A protein surface that mixes greasy side chains with charged ones poses an awkward problem. A binder has to cover the nonpolar patches closely, yet any charge it buries without a partner pays for losing its water. The site here, a largely helical face of an MmcQ/YjbR family DNA-binding protein from Steroidobacter, was such a surface, and the binder was a nanobody. All structures and binding outcomes below came from computation, and none was measured.

Target sequence: MSRKPSADKVRTRVAAIVERLPEAKAVRSGEHLSLEVRQRRFGWFLADHHGDGRLALSCKAPPLLVGQLQQLVPEQFHLPKYVASKGWIGLWLDVPKVDWDQVEICLVEAYRMAAPKTLAAQLSG

Starting nanobody: EVQLVESGGGLVQAGESLRLSCAASGSISDANPLGWYRQPPGKQREGVAAIVFRDLPLYAESVKGRFAISKANAKNTVYLQMNSLRPEDTAVYYCKVLRGNNSYWGQGTQVTVSS

Folding the sequences together gives this model.
Amino acid sequence: MSRKPSADKVRTRVAAIVERLPEAKAVRSGEHLSLEVRQRRFGWFLADHHGDGRLALSCKAPPLLVGQLQQLVPEQFHLPKYVASKGWIGLWLDVPKVDWDQVEICLVEAYRMAAPKTLAAQLSG
Amino acid sequence: EVQLVESGGGLVQAGESLRLSCAASGSISDANPLGWYRQPPGKQREGVAAIVFRDLPLYAESVKGRFAISKANAKNTVYLQMNSLRPEDTAVYYCKVLRGNNSYWGQGTQVTVSS
């Protein structure tokens, strides 16, 4: 217990990343966050999902990339139950060595997959 | 169809460096992932390093901090800089490109690290 990061702190950090994206919202749903742009979900922050006691990000990714991410860096990436084959990748957020720059890149790319092209173009800058 | 040709392998002593190159016959700018795998003697092929989402490098734990992946889109080439080589890095190294729904592999280049 004392070694786990606070769910509140991790949730706040995920929300801060998402809310910098054009028109993106991090919508509280119980202990979770639904990560959305214009009614399209591109990710979830999950706390104790189905009683697992974990903190995780689940976000859109190209379906053929998902298994390769998990196989290359299994310490950070996992296959979310039921949805990995549909192009969702899990990132553990309660491990000692969370690479938050990597988390942000994954969130930005998930956002690009869901957002209208005009909004996504603002990131190219 | 994309053809991939690896080069730069060889025999080196532990602690030395090598740079592998993989030349592609077509554009690699939209490949996701674009990377390097290796097959050690008597073992299954394993991932080494990849570039995902155009510019995010990822590394297997065993090579992190010692190897660096990079690419030159204008030359359709991906590189693997391998520093501080160890005998356990001995393997055939393959480059792999995923474009659309198709995976393309090179023929491999041998890297042998002696103590």

Residues are numbered sequentially along each chain, without an antibody numbering scheme. In the starting model, the nanobody's CDR1 lay against the target's L65 and Q68, and CDR3 against L64. CDR2 stretched across the target's P62, L65, L69, Q102 and I105 and formed a salt bridge with E109. The nanobody's Y37 and K96 both hydrogen-bonded to the target's Q68. Every mutation below was made in the nanobody, and each candidate was compared with the running best, initially this design.

## Candidate 1: positions 54 and 58

R54→E/L58→I, both in CDR2, ranked lower than the starting design. R54 had formed the salt bridge with the target's E109, although it also sat near the like-charged R112. Glutamate kept no steady contact there. I58 traded the target's Q102 for L72 and F77, while the nanobody's V52 lost L69. Removing the charge pair was a plausible cost, but the two mutations were not tested apart.

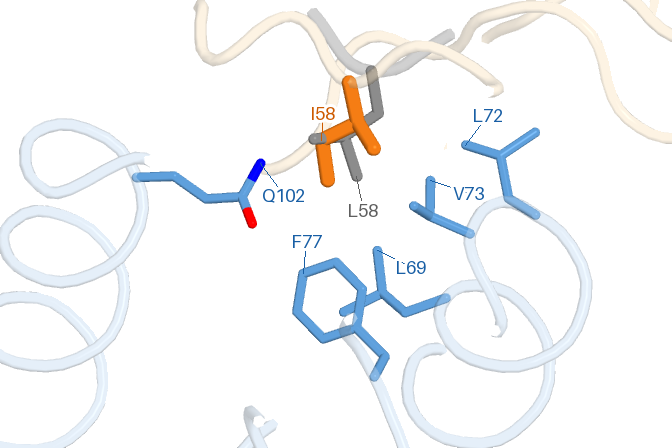
L58→I near the target's L72, F77 and Q102, with the old side chain gray, the new one orange and target residues blue. In every panel, a dashed line is a polar contact in that particular model; the text follows the consensus of the predictions, so the two can differ.

## Candidate 2: positions 33 and 58

With P33→R/L58→M, the modelled interaction became much weaker. P33 in CDR1 had rested against the target's L65 and Q68, and L58 against Q102. The variant could not be placed reliably, so its contacts were unknown. A charged arginine may have been a poor neighbor for the target's leucine.

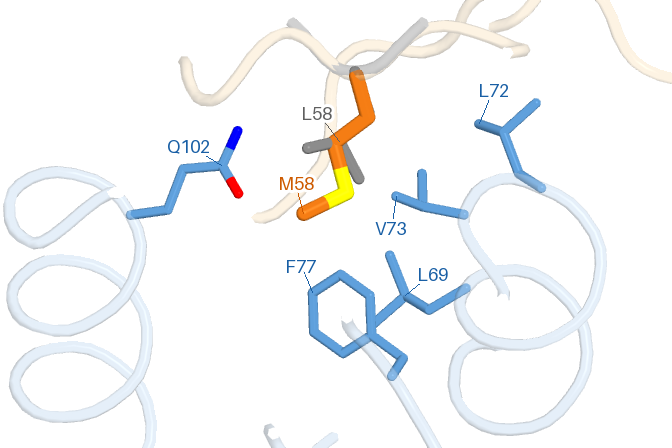
L58→M with the target's L72, F77 and Q102.

## Candidate 3: positions 54 and 58

R54→P/L58→Q ranked far lower, and the prediction settled on no trustworthy complex. Proline removed the charge that had paired with the target's E109 and would also restrict the CDR2 backbone. Glutamine replaced the leucine beside the target's Q102 with a polar side chain. Either could have hurt.

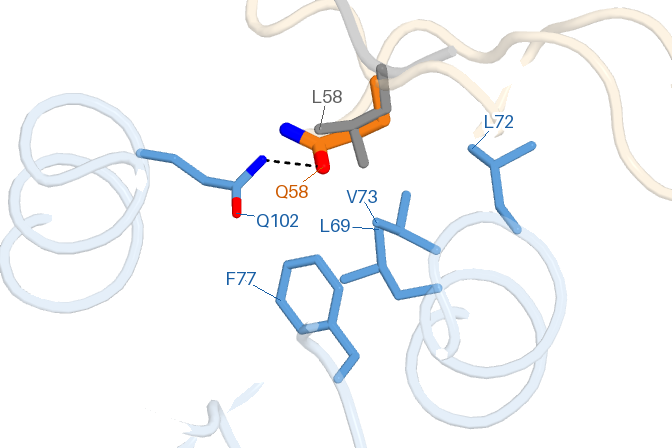
L58→Q beside the target's L69, F77 and Q102.

## Candidate 4: positions 55 and 103

D55→R/S103→E was expected to be a stronger binder and became the running best. Neither original residue had held a steady contact. In CDR2, R55 now lay against the target's I105 and formed a salt bridge with E109, while E103 in CDR3 only grazed Q68.

Arginine suits such a boundary, since its hydrocarbon stem can cover a nonpolar residue while its tip reaches an acid. That made R55 the likelier contributor, although both mutations were carried forward together.

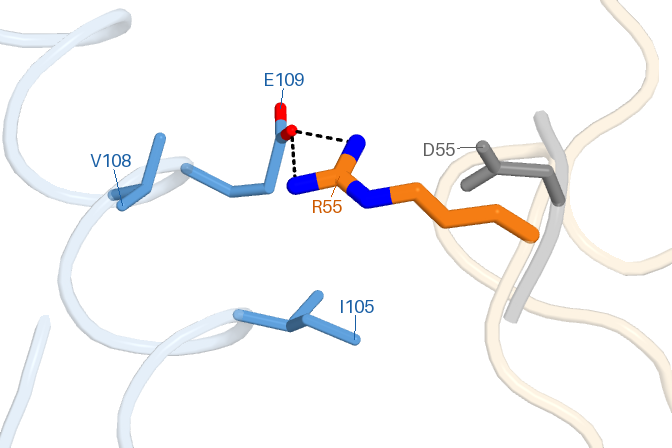
D55→R with the target's I105, V108 and E109.

## Candidate 5: positions 56 and 58

The modelled interaction weakened sharply with L56→I/L58→D. In the running best, these CDR2 leucines covered neighboring parts of the target, L56 against Q102 and I105 and L58 against F77. No dependable arrangement emerged for the variant. Aspartate would be costly to bury beside an aromatic ring, and isoleucine branches closer to the backbone than leucine, which may have altered the fit.

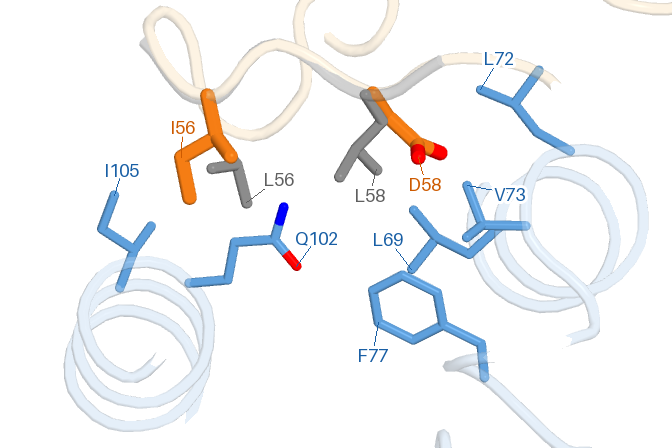
L56→I/L58→D laid onto the earlier design's pose, near the target's F77, Q102 and I105.

## Candidate 6: positions 32 and 55

N32→G/R55→H was expected to bind much more weakly. N32 in CDR1 had only brushed the target's P62 and L65, and glycine made no steady contact. Histidine, shorter than arginine and usually neutral, kept neither the I105 contact nor the E109 salt bridge. The nanobody's P33, Y37 and K96 also all let go of the target's Q68, so the disruption spread beyond the mutated positions.

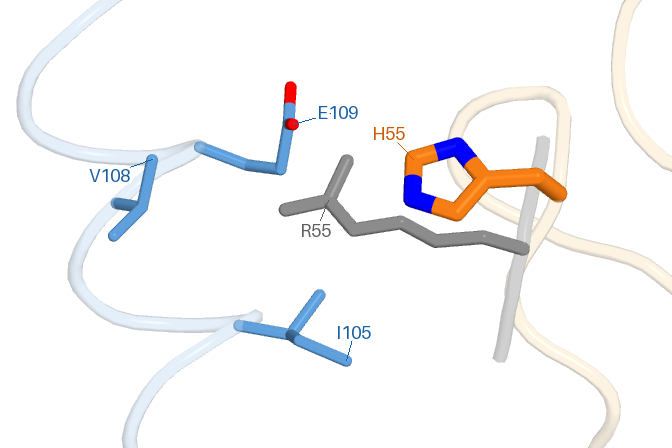
R55→H near the target's I105, V108 and E109.

## Candidate 7: positions 32 and 55

N32→D/R55→W fell far below the running best in rank. Tryptophan still covered the target's I105 but could not form the salt bridge with E109. D32 kept just a light touch on the target's L65, and the nanobody's N101 lost L64. Nonpolar contact alone may have been insufficient at position 55, though the new charge at 32 could also have been responsible.

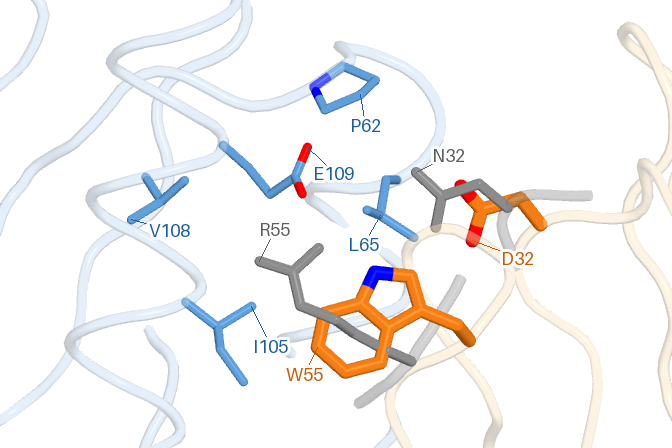
N32→D/R55→W with the target's P62, L65, I105 and E109.

## Candidate 8: positions 56 and 59

For L56→V/Y59→F, both in CDR2, the modelled interaction was far weaker. The shorter valine kept the target's I105 but no longer reached Q102. Y59 had skimmed the target's L72 and V73, whereas phenylalanine skimmed only V73, and the nanobody's L58 picked up L72. Lost reach at 56 may have mattered, but these modest shifts did not fully explain so large a drop.

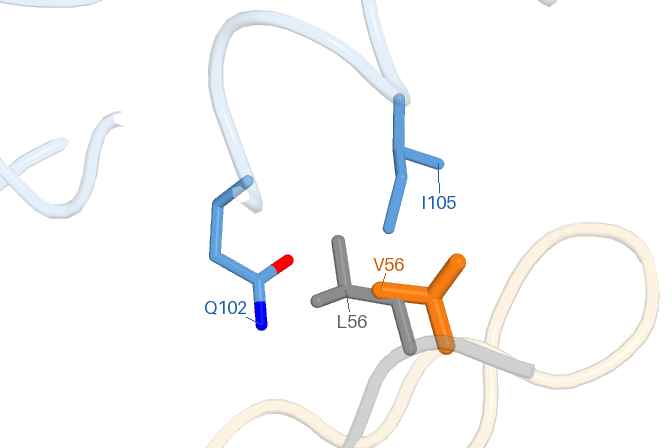
L56→V beside the target's Q102 and I105.

## Candidate 9: position 32

N32→I on its own ranked far lower. The asparagine's faint contacts with the target's P62 and L65 disappeared. The nanobody's L58 gained V73, but P33 lost Q68 and N101 lost L64. Since asparagine touched so little, its value may have lain in shaping CDR1, a role that a bulky, branched side chain could disturb.

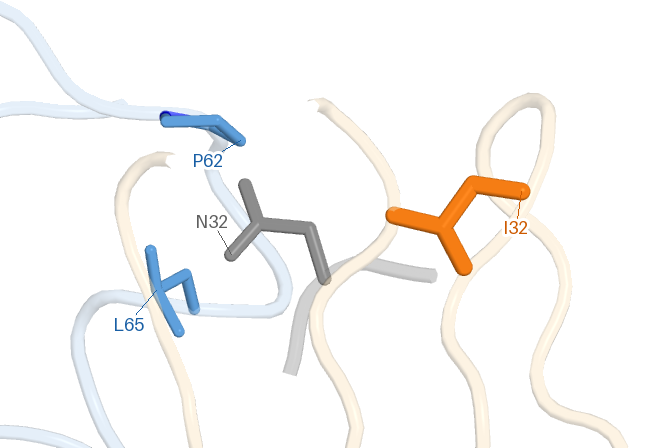
N32→I near the target's P62 and L65.

## Candidate 10: positions 32 and 56

A much weaker binder was expected from N32→K/L56→P, and its position on the target was uncertain. Lysine put a long, charged side chain where asparagine had lightly met the target's P62 and L65. Proline removed the leucine that had covered Q102 and I105, and may have distorted CDR2 as well.

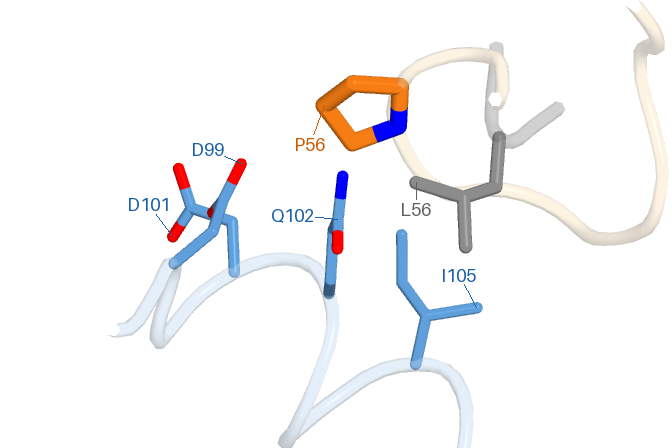
L56→P laid onto the earlier design's pose, near the target's Q102 and I105.

## Candidate 11: position 53

F53→Y in CDR2 made the modelled interaction stronger, and this candidate became the running best. Phenylalanine had lain against the target's L65, I105 and E109. Tyrosine kept those contacts and added P62 and C106. Because this was the only mutation, the gain belonged to it. The hydroxyl seemed to extend the ring's fit between the surrounding residues, although no new hydrogen bond was identified.

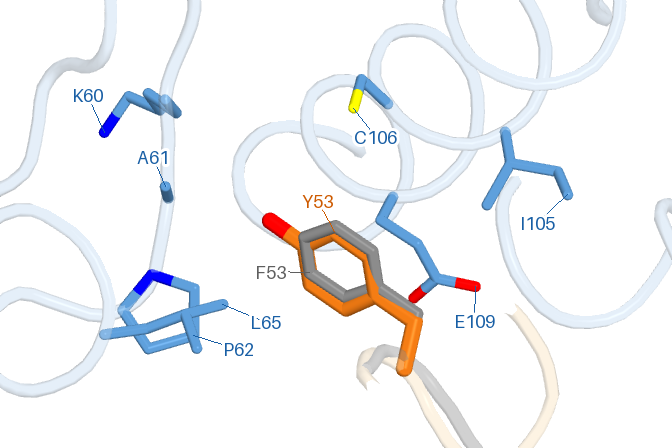
F53→Y among the target's P62, L65, I105, C106 and E109.

## Candidate 12: positions 56 and 58

L56→G/L58→V ranked much lower and yielded no credible bound arrangement. Glycine removed the side chain that had met the target's Q102 and I105, and valine shortened the one that had met F77. Together they probably left too little nonpolar surface on this stretch of CDR2, and glycine may have loosened the loop.

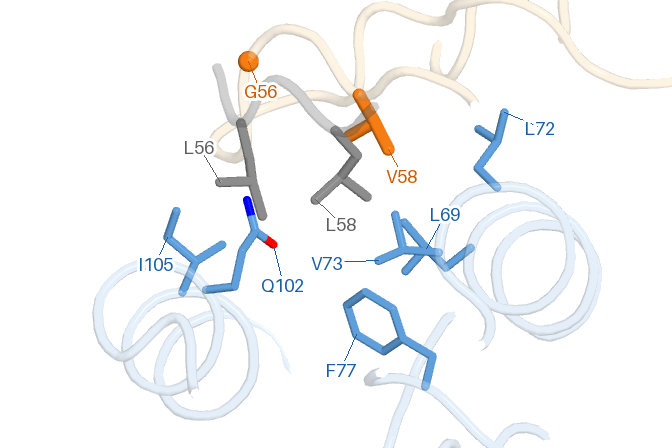
L56→G/L58→V with the target's F77, Q102 and I105.

## Candidate 13: positions 59 and 100

Y59→I/G100→I was expected to be a weaker binder. Both positions stayed peripheral. I59 grazed the target's V73 but lost the tyrosine's slight contact with L72, and I100 in CDR3 touched L64 as lightly as glycine had. Elsewhere, the nanobody's L58 gained L72, and its E61 came against the target's E75. Crowding those two acids may have been unfavorable, but the contacts gave no clear cause.

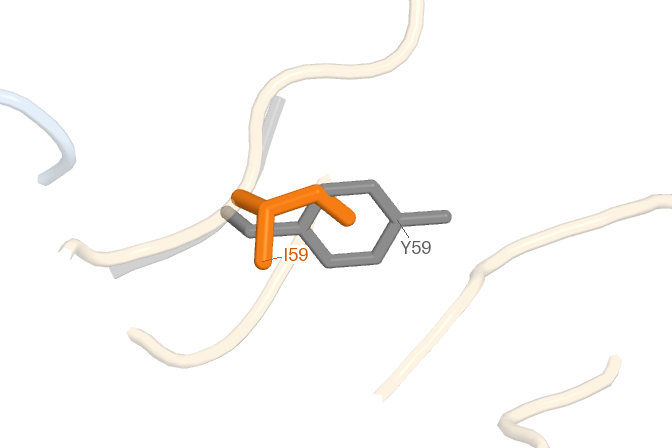
Y59→I, with no target residue close enough to be drawn.

## Candidate 14: positions 33 and 101

The modelled interaction got weaker with P33→I/N101→S. Isoleucine met the same target residues as proline, L65 and Q68. In CDR3, the smaller serine only brushed the target's L64, where asparagine had made firmer contact. That loss or a change in CDR1's shape could have contributed, and the pair could not distinguish them.

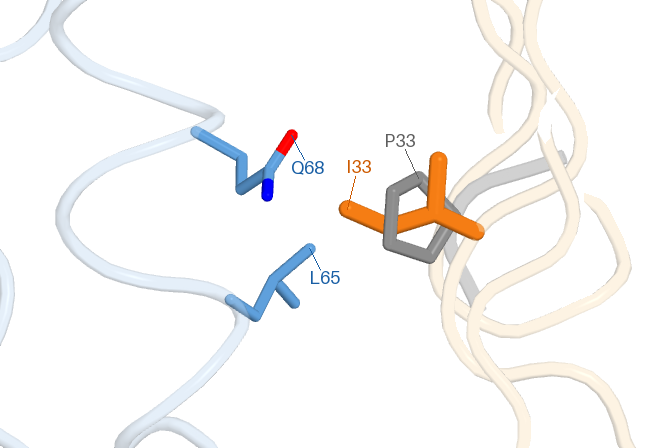
P33→I against the target's L65 and Q68.

## Candidate 15: positions 55 and 58

R55→T/L58→G ranked far lower, and the nanobody shifted on the target. T55 hydrogen-bonded to the target's Q102 in place of arginine's contacts with I105 and E109. G58 lost F77 and merely skimmed L72 and V73. The nanobody's Y53 left P62 and gained F77 and I89, L56 moved from I105 to V73, and P33 lost Q68. The new contacts apparently did not compensate for the old ones.

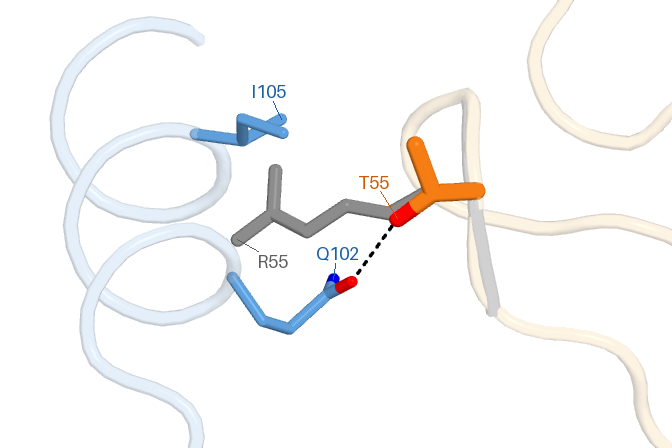
R55→T near the target's Q102 and I105, with the old binder laid onto the new pose.

## Candidate 16: position 32

N32→I, now in the design carrying Y53, again gave a much weaker modelled interaction. Isoleucine kept a faint contact with the target's L65 but none with P62. The nanobody's L58 gained Q102, while R55 lost I105 and N101 lost L64. A large drop in both backgrounds supported the idea that this position influenced how the other loops sat.

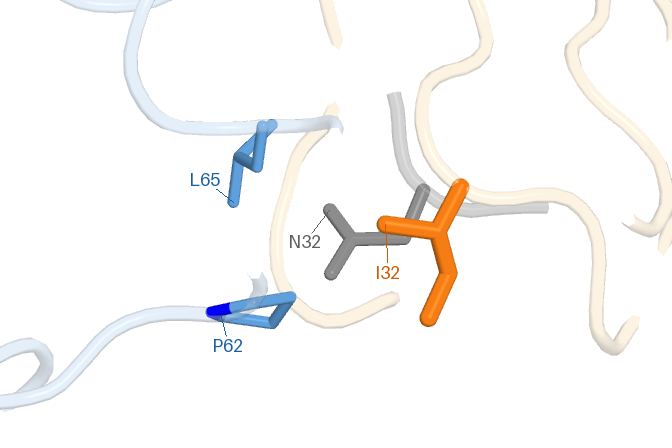
N32→I beside the target's P62 and L65.

## Candidate 17: positions 53 and 59

Y53→D/Y59→S was expected to be a far weaker binder, and no reliable complex was found. Y53 had fitted among the target's P62, L65, I105, C106 and E109, whereas Y59 had only grazed L72 and V73. Position 53 was the likelier culprit, since aspartate would replace a large ring with a negative charge near both nonpolar residues and an acid.

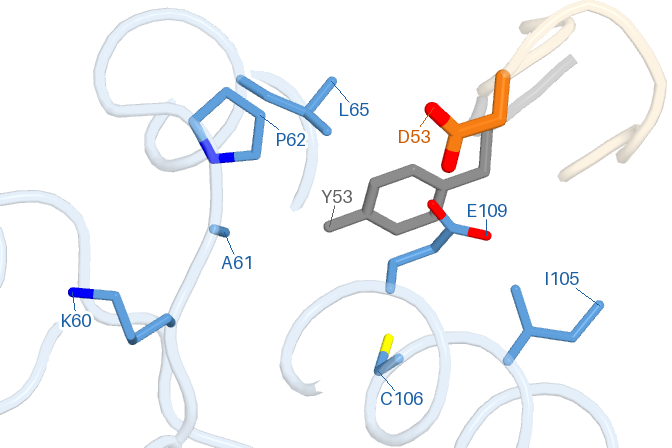
Y53→D among the target's P62, L65, I105, C106 and E109.

## Candidate 18: positions 33 and 34

P33→F/L34→A, both in CDR1, ranked higher and became the running best. Phenylalanine met the target's L65 and Q68, as proline had, and position 34 made no steady target contact before or after. The nanobody's L58 gained V73, while N101 lost L64. A broad ring may have covered the helix better, or alanine may have let the loop settle differently, but the contacts did not reveal which.

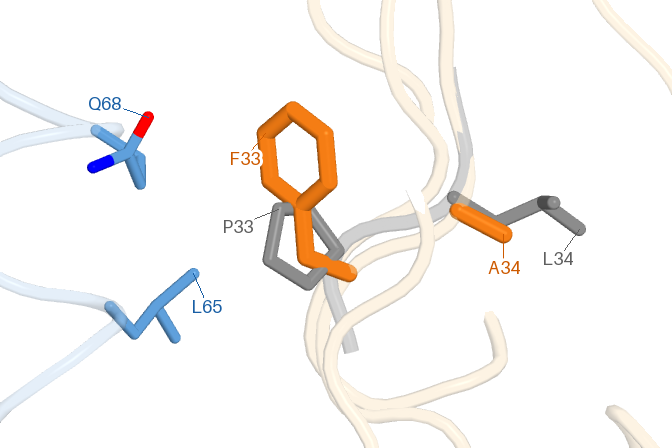
P33→F/L34→A with the target's L65 and Q68.

## What the target wants

The best design overall was candidate 18, carrying P33→F/L34→A/F53→Y/D55→R/S103→E. It ranked far higher than the starting nanobody, and its interface was predicted with confidence.

Final nanobody: EVQLVESGGGLVQAGESLRLSCAASGSISDANFAGWYRQPPGKQREGVAAIVYRRLPLYAESVKGRFAISKANAKNTVYLQMNSLRPEDTAVYYCKVLRGNNEYWGQGTQVTVSS

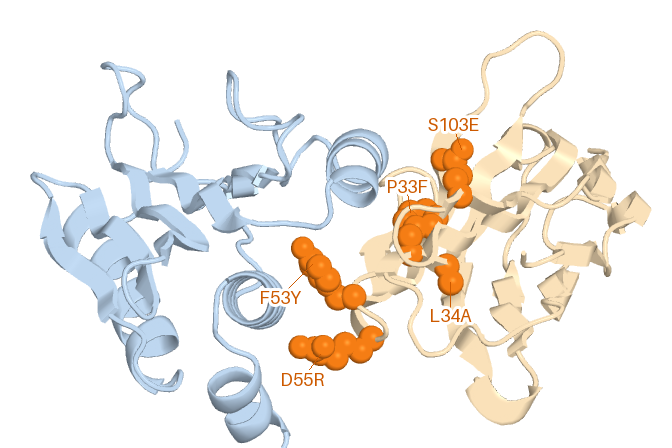
The final complex, with the target pale blue, the nanobody pale orange and side chains that differ from the start as orange spheres.

The predictions favored an interface built around the nanobody's CDR2. Position 53 suited an aromatic ring among the target's P62, L65, I105, C106 and E109, with tyrosine preferred to phenylalanine. Arginines at 54 and 55 paired with the target's E109, and R55 also covered I105. Leucine at 56 met the target's Q102 and I105, and leucine at 58 met V73 and F77. Every candidate that replaced one of these arginines or leucines ranked lower, although each carried two mutations.

Around that core, the favored design placed F33, accompanied by A34, over the target's L65 and Q68. It retained the nanobody's V52 against L65 and L69, L98 against L64, and the hydrogen bonds from Y37 and K96 to Q68.

The predictions argued against giving up the positive charges facing the target's E109, shrinking the nanobody's CDR2 leucines, or putting acids or prolines in place of that loop's contact residues. They also favored keeping the nanobody's N32, where isoleucine was costly even though the asparagine hardly met the target.